# Substitutions in a minibinder against a tautomerase

The target was a tautomerase enzyme, or possibly one domain of it: MPLLQFETTLSLSDAEKTAFAERVTDLYTDEMATTAGHVAVSIRERGQADLHLGRAVDGPVLFLDAEIRRGRSFDRKRAFALATMAYVGETFDVPDENMKVVFTEHPGESMMGVDRVGGEWSGDERD

The starting design was a minibinder of 92 residues: RKLPSPFDFDLFRHLLRLQREKAEAAGPAEGSAEYEAVSLEAILAELKKRLSPEDYAYASRYLREEAAEYREQYGPVVPADVLLYLLYRAVR

In silico complex, binder last:
């Protein structure tokens, strides 16, 4: 049930945004041990002056606020964050210094669609 | 200097998962110098299986040098996932 909220100074074509969302969904399902159907990705493009990170160097900036169900270990969250930042850095030349990931964890029942209320994550859901 | 294939994104992700599996199996010693040594050893063993001798020599030297620099600056516990990330970014 995650909502992966990206803010960035990158300028992406529609095709690049589609590929980005698909790639991030794949990284999330693999590292966070869940299925793709309820993975939401949002991409908000901002002007160069709109996003600041104190350590940032010249280059694009990218933030991720990952709104997720609680229950994953630190190691799974860290692996997803590193894989995502490595993908972004390699694909779009975003400096390491210019990326930040934050996890915001919720009780599973606080995350829902029309047809389903989230349950607690307690193990690999891909089987 | 960049490594030739196969140190690609898929191998990088595989090594992150391997580190996670070793950390989970090791139990409560996480964050110790012994834990770091076990994690780094597991990573080096997997790299040795998959890389040419020349590429392995580069990767192993890089990881040891980065680990040493990390220890000098931050202390004796060196996160294996940070070393993997740095290697990937250095060779891409």
């Amino acid at each position: 049930m995650p909502l992966l909220q990206f803010e960035t100074t990158l300028s992406l074509s529609d095709a690049e945004k589609t590929a980005f969302a698909e790639r991030v969904t794949d990284l999330y399902t693999d590292e966070m041990a869940t299925t793709a159907g309820h993975v939401a990705v949002s991409i908000r493009e901002r002007g160069q002056a709109d996003l600041h990170l104190g350590r940032a160097v010249d280059g694009p900036v990218l933030f991720l606020d990952a709104e997720i169900r609680r229950g994953r270990s630190f190691d799974r969250k860290r692996a997803f964050a590193l894989a995502t930042m490595a993908y972004v850095g390699e694909t779009f030349d975003v400096p390491d210094e210019n990326m930040k990931v934050v996890f915001t964890e919720h009780p599973g029942e606080s995350m829902m669609g029309v047809d389903r209320v989230g349950g607690e994550w307690s193990g690999d859901e891909r089987d | 200097r960049k490594l030739p294939s196969p140190f690609d994104f898929d191998l990088f992700r595989h090594l992150l998962r391997l580190q996670r599996e070793k950390a989970e199996a090791a139990g409560p010693a996480e964050g110790s110098a012994e834990y770091e040594a076990v994690s780094l050893e597991a990573i080096l063993a997997e790299l040795k299986k998959r890389l040419s001798p020349e590429d392995y020599a580069y990767a192993s030297r890089y990881l040891r040098e980065e680990a040493a620099e990390y220890r000098e600056q931050y202390g004796p516990v060196v996160p294996a996932d940070v070393l993997l990330y740095l290697l990937y970014r250095a060779v891409r």

The site was mostly helical. On the target, Leu27, Ala79, Leu82, Ala83, Ala86 and Tyr87 formed a hydrophobic patch, bordered by acidic Asp26, Asp30, Glu31, Asp75, Glu90 and Asp96 and by basic Arg23, Arg76 and Arg78. The starting binder met this surface mainly with its first and fourth helices.

Every complex here was modelled, so structures and binding outcomes alike were predictions rather than measurements. Each mutant was made from, and compared with, the best binder up to that point, called the parent.

1. The mutant carrying F12W and R92P showed a large loss in predicted affinity. In the parent, Phe12 on the first helix rested against target Ala86, and the terminal Arg92 lay against target Glu90. The mutant could not be placed reliably on the target. Tryptophan may have been too bulky, or proline may have distorted the end of the chain, but the effects could not be separated.

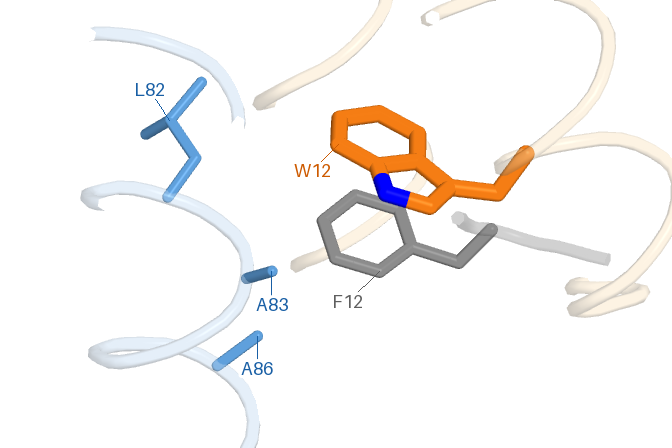
Binder substitution F12W, overlaid on the parent's pose, with the old side chain gray, the new one orange and target Leu82, Ala83 and Ala86 blue. Here and below, any dashes link polar atoms that lie close in one sampled model; a bond that most other predictions lack is treated as absent in the text.

2. Relative to the parent, F12Y with L16M was expected to bind far worse. Both positions lay on the first helix, where Phe12 had touched target Ala86 and Leu16 had touched target Leu82. No dependable binding arrangement emerged. An added hydroxyl and a more flexible side chain might each have suited the hydrophobic patch poorly.

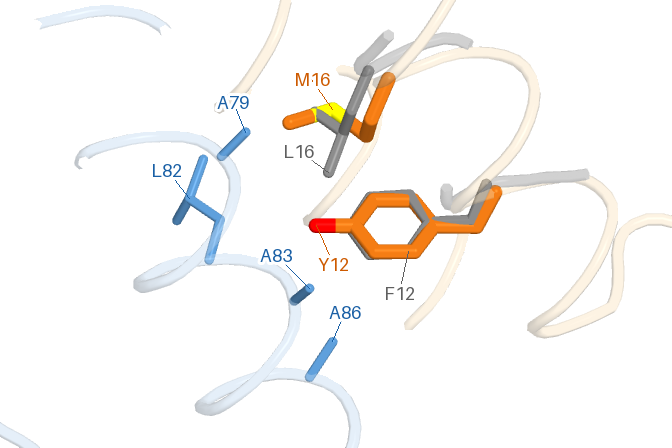
Binder substitutions F12Y and L16M, with target Ala79, Leu82, Ala83 and Ala86.

3. With R17K and Y88Q on the binder, predicted binding fell sharply. Arg17 on the first helix had formed salt bridges with target Asp30 and Glu31, while Tyr88 on the fourth had covered target Ala86 and hydrogen-bonded to Glu90. The mutant's position was uncertain. Lysine's shorter reach and the missing aromatic ring were both plausible causes.

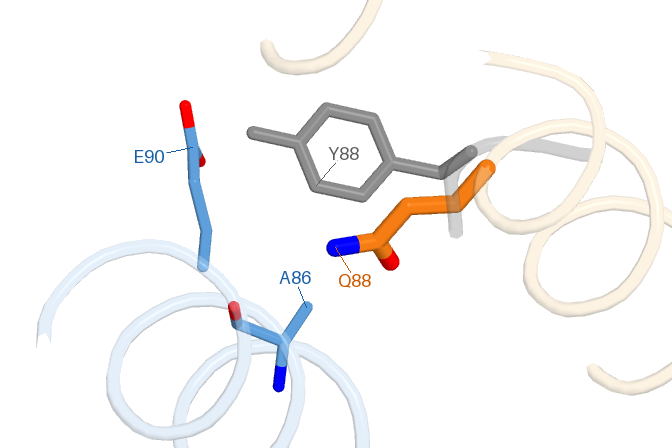
Binder substitution Y88Q, overlaid on the parent's pose, with target Ala86 and Glu90.

4. The mutant combining E30A and L86R gained predicted affinity and became the parent. Binder Glu30, in a loop, had sat near target Asp75, and alanine removed that pairing of negative charges without making a lasting contact itself. Position 86 on the fourth helix had no consistent partner as leucine or arginine. Elsewhere, binder Arg20 met target Ala79, binder Ala23 met target Asp75, and binder Glu24 paired with target Arg76, although binder Arg17 lost its bridge to target Glu31. Relief of repulsion was a reasonable explanation, but neither substitution was tried alone.

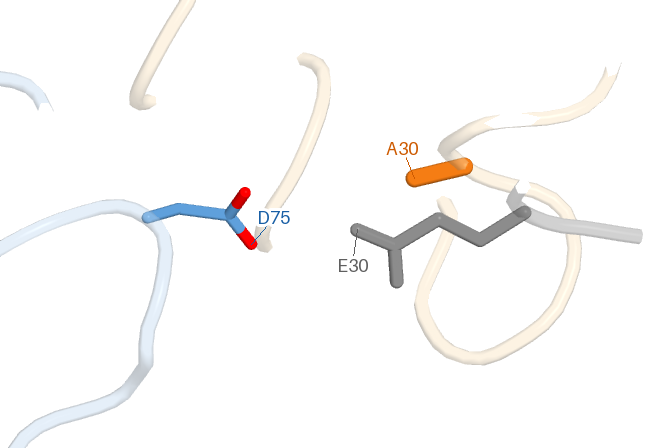
Binder substitution E30A, with target Asp75.

5. Compared with this new parent, A23Q with Y85W was predicted to bind much more weakly. Ala23 on the first helix had touched target Asp75. Tyr85 on the fourth had nestled against target Leu82, Met85 and Ala86 and hydrogen-bonded to Asp96. No trustworthy complex resulted. Both replacements were larger and tryptophan lacked the tyrosine hydroxyl, so crowding or a lost hydrogen bond may have contributed.

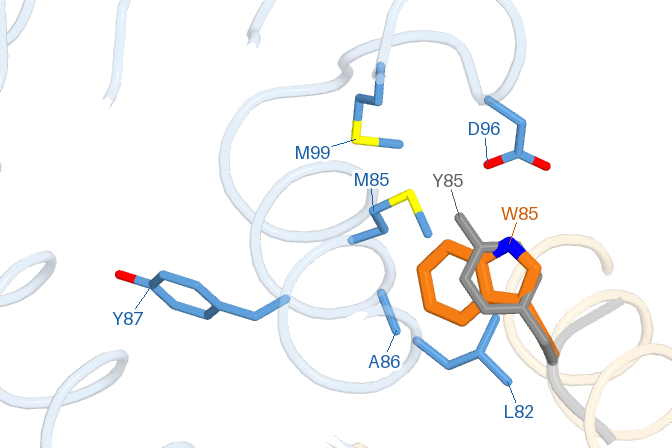
Binder substitution Y85W, overlaid on the parent's pose, with target residues including Leu82, Met85, Ala86 and Asp96.

6. D10E on the binder raised predicted binding and was carried forward. Asp10 on the first helix had made no stable contact, whereas Glu10 formed a salt bridge with target Arg23. The charge was unchanged, so the benefit probably came from the extra methylene group, which let the carboxylate reach the arginine.

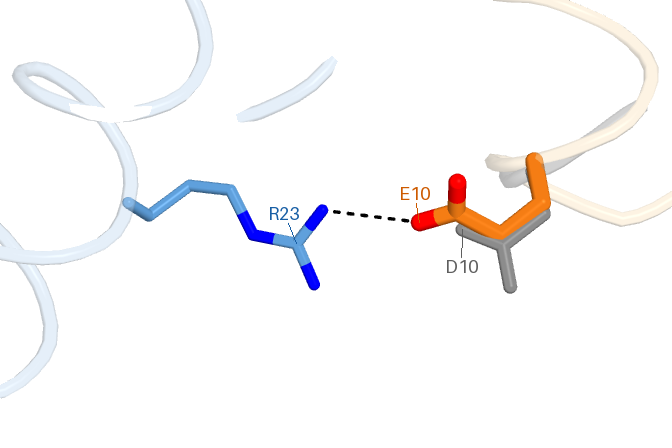
Binder substitution D10E, with target Arg23.

7. Mutant E24L lost affinity in the prediction. Glu24 on the first helix had hydrogen-bonded to target Ser73 and formed a salt bridge with target Arg76. Leucine could do neither and only grazed target Asp75, which suggested that a nonpolar side chain was a poor match for this charged edge. The bridge from binder Glu10 to target Arg23 also disappeared.

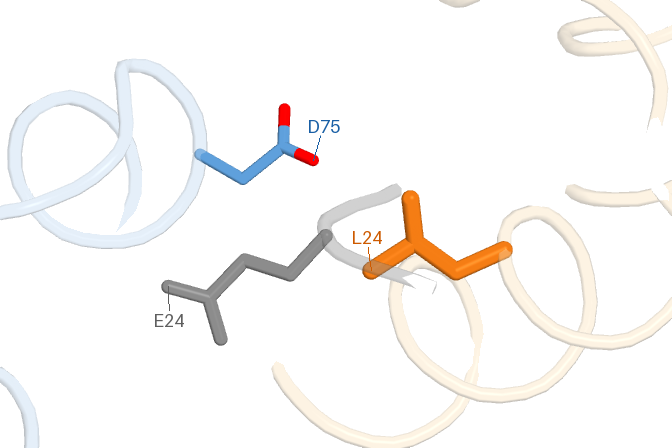
Binder substitution E24L, with the parent overlaid on the mutant's pose, and target Asp75.

8. Against the parent, F9E was expected to bind far worse. Phe9 on the first helix had lain against target Arg23, Leu27, Ala86 and Tyr87. Glutamate gave up that packing for a salt bridge with Arg23, while binder Glu10 lost its own bridge to the same residue. The new charge pair apparently could not replace an aromatic ring on the hydrophobic patch.

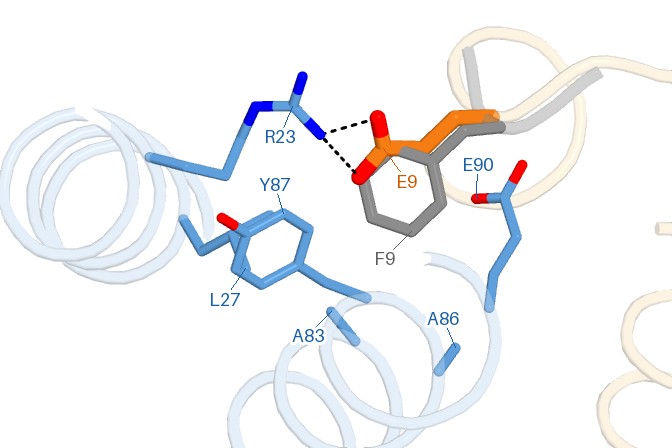
Binder substitution F9E, with target residues including Arg23, Leu27, Ala86 and Tyr87.

9. F12Y and L16M, now made on the current parent, again sent predicted binding steeply down. This time the contacts could be read. Binder Tyr12 still touched target Ala86, but Met16 kept only target Leu82, where leucine had also reached Ala79 and Ala83. A poorer fit of methionine or the cost of burying a hydroxyl could have been responsible, and the pairing left that open.

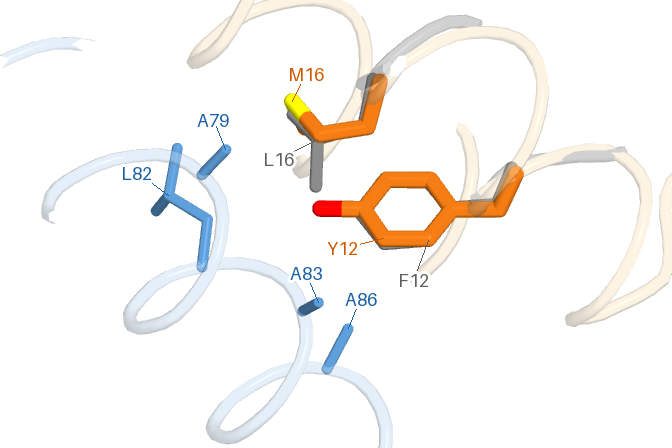
Binder substitutions L16M and F12Y, with target Ala79, Leu82, Ala83 and Ala86.

10. Mutant R13K showed a loss in computed affinity. Arg13 on the first helix had bridged target Asp26 and Asp30 and leaned on Leu27, despite the nearby positive charge of target Arg23. Lysine kept only the bridge to Asp30, and binder Glu10 and Arg17 lost their salt bridges too. Charge alone seemed insufficient, probably because arginine's broad guanidinium group could span neighboring carboxylates more readily.

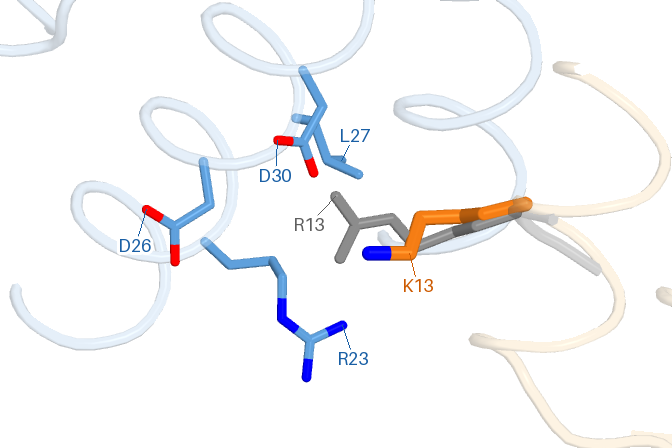
Binder substitution R13K, with target Arg23, Asp26, Leu27 and Asp30.

11. Relative to the parent, R17V with R92A was predicted to bind worse. Binder Arg17 had paired with target Asp30, whereas valine merely brushed Glu31. At the binder's end, Ala92 still touched target Glu90 but could not keep arginine's salt bridge. Binder Arg89 picked up a bridge to Glu90, while binder Tyr88 lost its hydrogen bond there. The rearrangement apparently did not make up for removing positive charges from an acidic border.

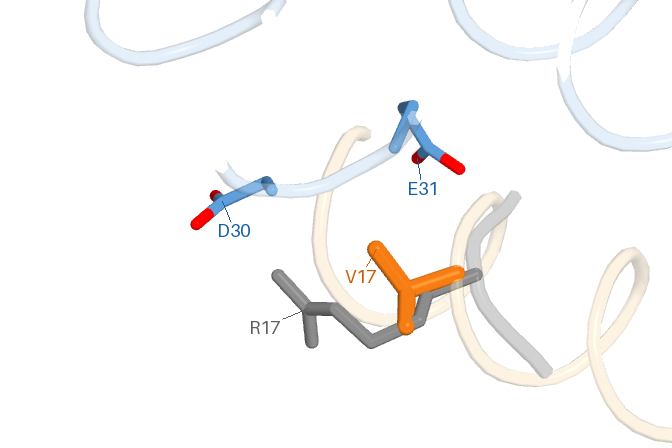
Binder substitution R17V, with target Asp30 and Glu31.

12. L16R on the binder lowered modelled binding greatly. Leucine had fitted against target Ala79, Leu82 and Ala83, and arginine retained only Ala79. Farther along the helix, binder Arg20 and Ala23 lost packing contacts, and binder Glu24 came near the like charge of target Asp75. A long, charged side chain on this nonpolar surface probably disturbed the seating of the helix.

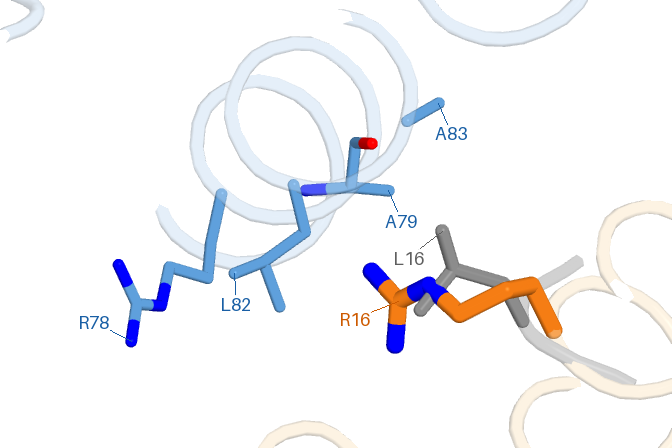
Binder substitution L16R, with target Arg78, Ala79, Leu82 and Ala83.

13. Mutant E10M came out with lower predicted affinity. The salt bridge to target Arg23 vanished, methionine found no steady partner, and binder Phe9 also lost touch with that arginine. Together with the earlier aspartate, this suggested that the position needed both length and negative charge.

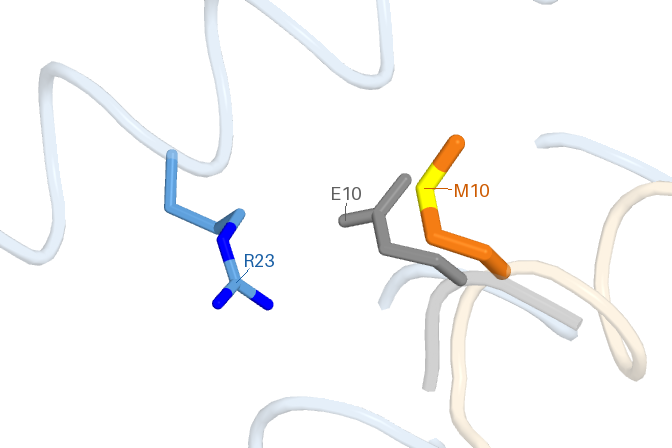
Binder substitution E10M, with target Arg23.

14. Compared with the parent, F9E with L16M was expected to bind far more weakly. Binder Phe9 and Leu16 had together covered much of the hydrophobic patch, and the mutant had no reliable placement from which to read new contacts. F9E had been very damaging alone, so this result said little about methionine itself.

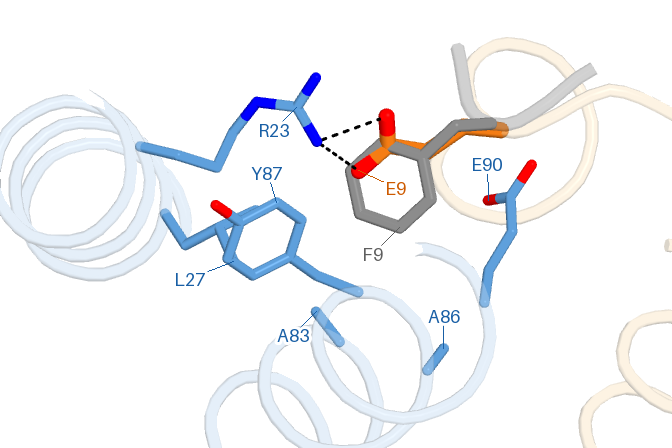
Binder substitution F9E, with target residues including Leu27, Ala83, Ala86 and Tyr87.

15. With R17Y and A23D on the binder, computed binding dropped a long way. Tyr17 gave up the salt bridge to target Asp30 and made only glancing contact with Glu31. Binder Asp23 put a negative charge beside target Asp75, where alanine had simply rested, and binder Arg13 lost its bridge to target Asp26. Lost attraction and added repulsion may both have mattered.

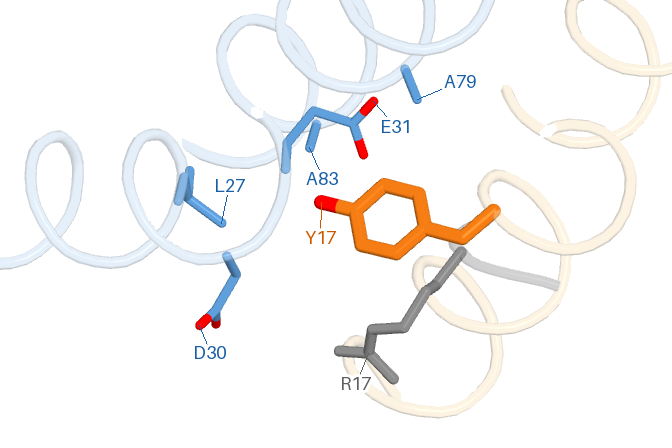
Binder substitution R17Y, with target residues including Leu27, Asp30 and Glu31.

16. Mutant L16Y suffered a large loss in predicted affinity. Leucine had sat against target Ala79, Leu82 and Ala83, but with tyrosine no convincing complex formed. As with arginine, a larger and more polar side chain seemed ill suited to this spot, although there were no new contacts to confirm that reading.

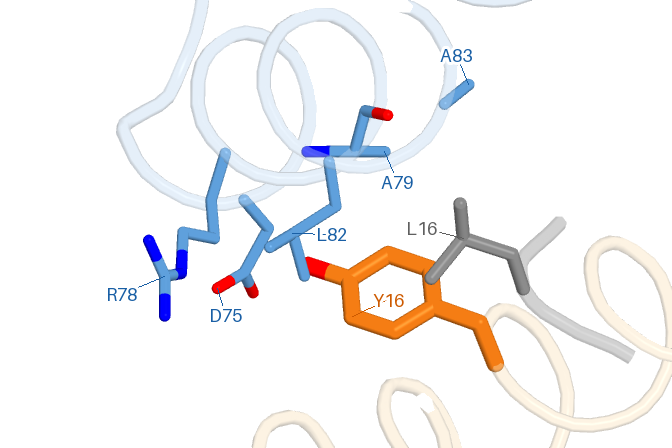
Binder substitution L16Y, with target Asp75, Arg78, Ala79, Leu82 and Ala83.

17. Relative to the parent, S39R was predicted to bind better, and it was kept. Ser39 on the second helix had made no persistent contact. Arginine reached target Asp75 to form a salt bridge, and binder Tyr35 gained a hydrogen bond to the same carboxylate. Binder Leu16 lost contact with target Ala79 and Leu82, and binder Arg20 with Ala79, but bringing the second helix into the interface apparently outweighed those losses.

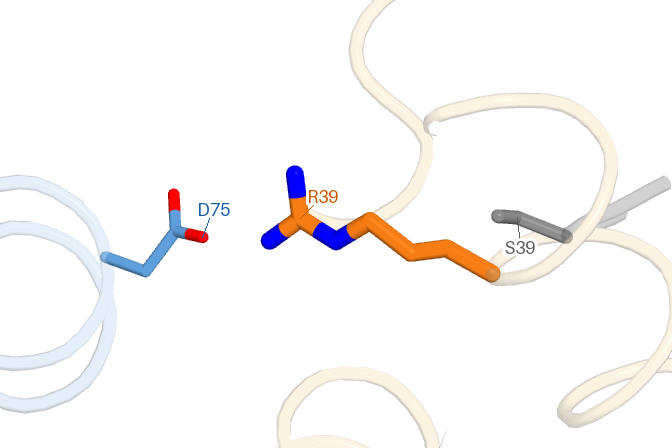
Binder substitution S39R, with target Asp75.

That last mutant was the best design overall, carrying D10E, E30A, S39R and L86R: RKLPSPFDFELFRHLLRLQREKAEAAGPAAGSAEYEAVRLEAILAELKKRLSPEDYAYASRYLREEAAEYREQYGPVVPADVLLYRLYRAVR

It was predicted to bind far better than the starting design, and its interface was modelled with confidence.

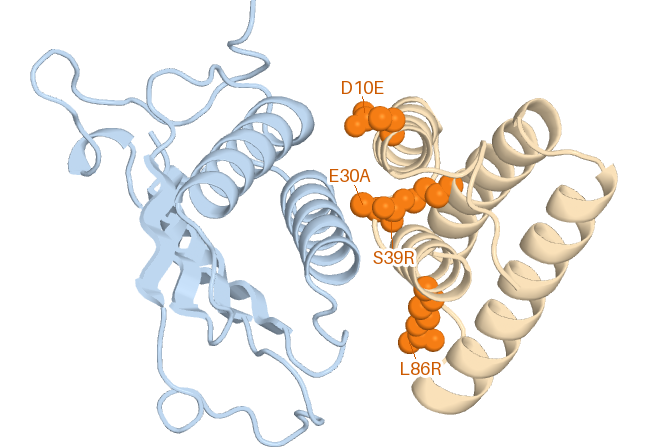
The final complex, with the target pale blue, the binder pale orange and the side chains that differ from the start shown as orange spheres.

What the predictions favored against this target was a closely fitted hydrophobic center with complementary charges around it. On the binder's first helix, that center was Phe9 against target Leu27, Ala86 and Tyr87, Phe12 against target Ala86, and Leu16 against target Ala83. On the fourth helix, Tyr85 and Tyr88 combined ring packing with hydrogen bonds to target Asp96 and Glu90, respectively. The evidence was most direct for Phe9 and Leu16, since the other three were changed only in double mutants.

Around the center, the predictions favored charged side chains with enough reach: glutamate at binder position 10 for target Arg23, arginine at 13 for target Asp26 and Asp30, and arginine at 39 for target Asp75. Arginine at 17 also appeared useful, though it was never changed alone, and glutamate was preferred to leucine at 24. Binder Arg20, Asp81 and Arg89 formed salt bridges with target Glu31, Arg78 and Asp96, respectively, but went untested. The changes to avoid, by these predictions, were putting charge or extra bulk into the hydrophobic center, trading Arg13 for lysine, replacing salt-bridging residues with nonpolar ones and, probably, placing an acidic side chain beside target Asp75.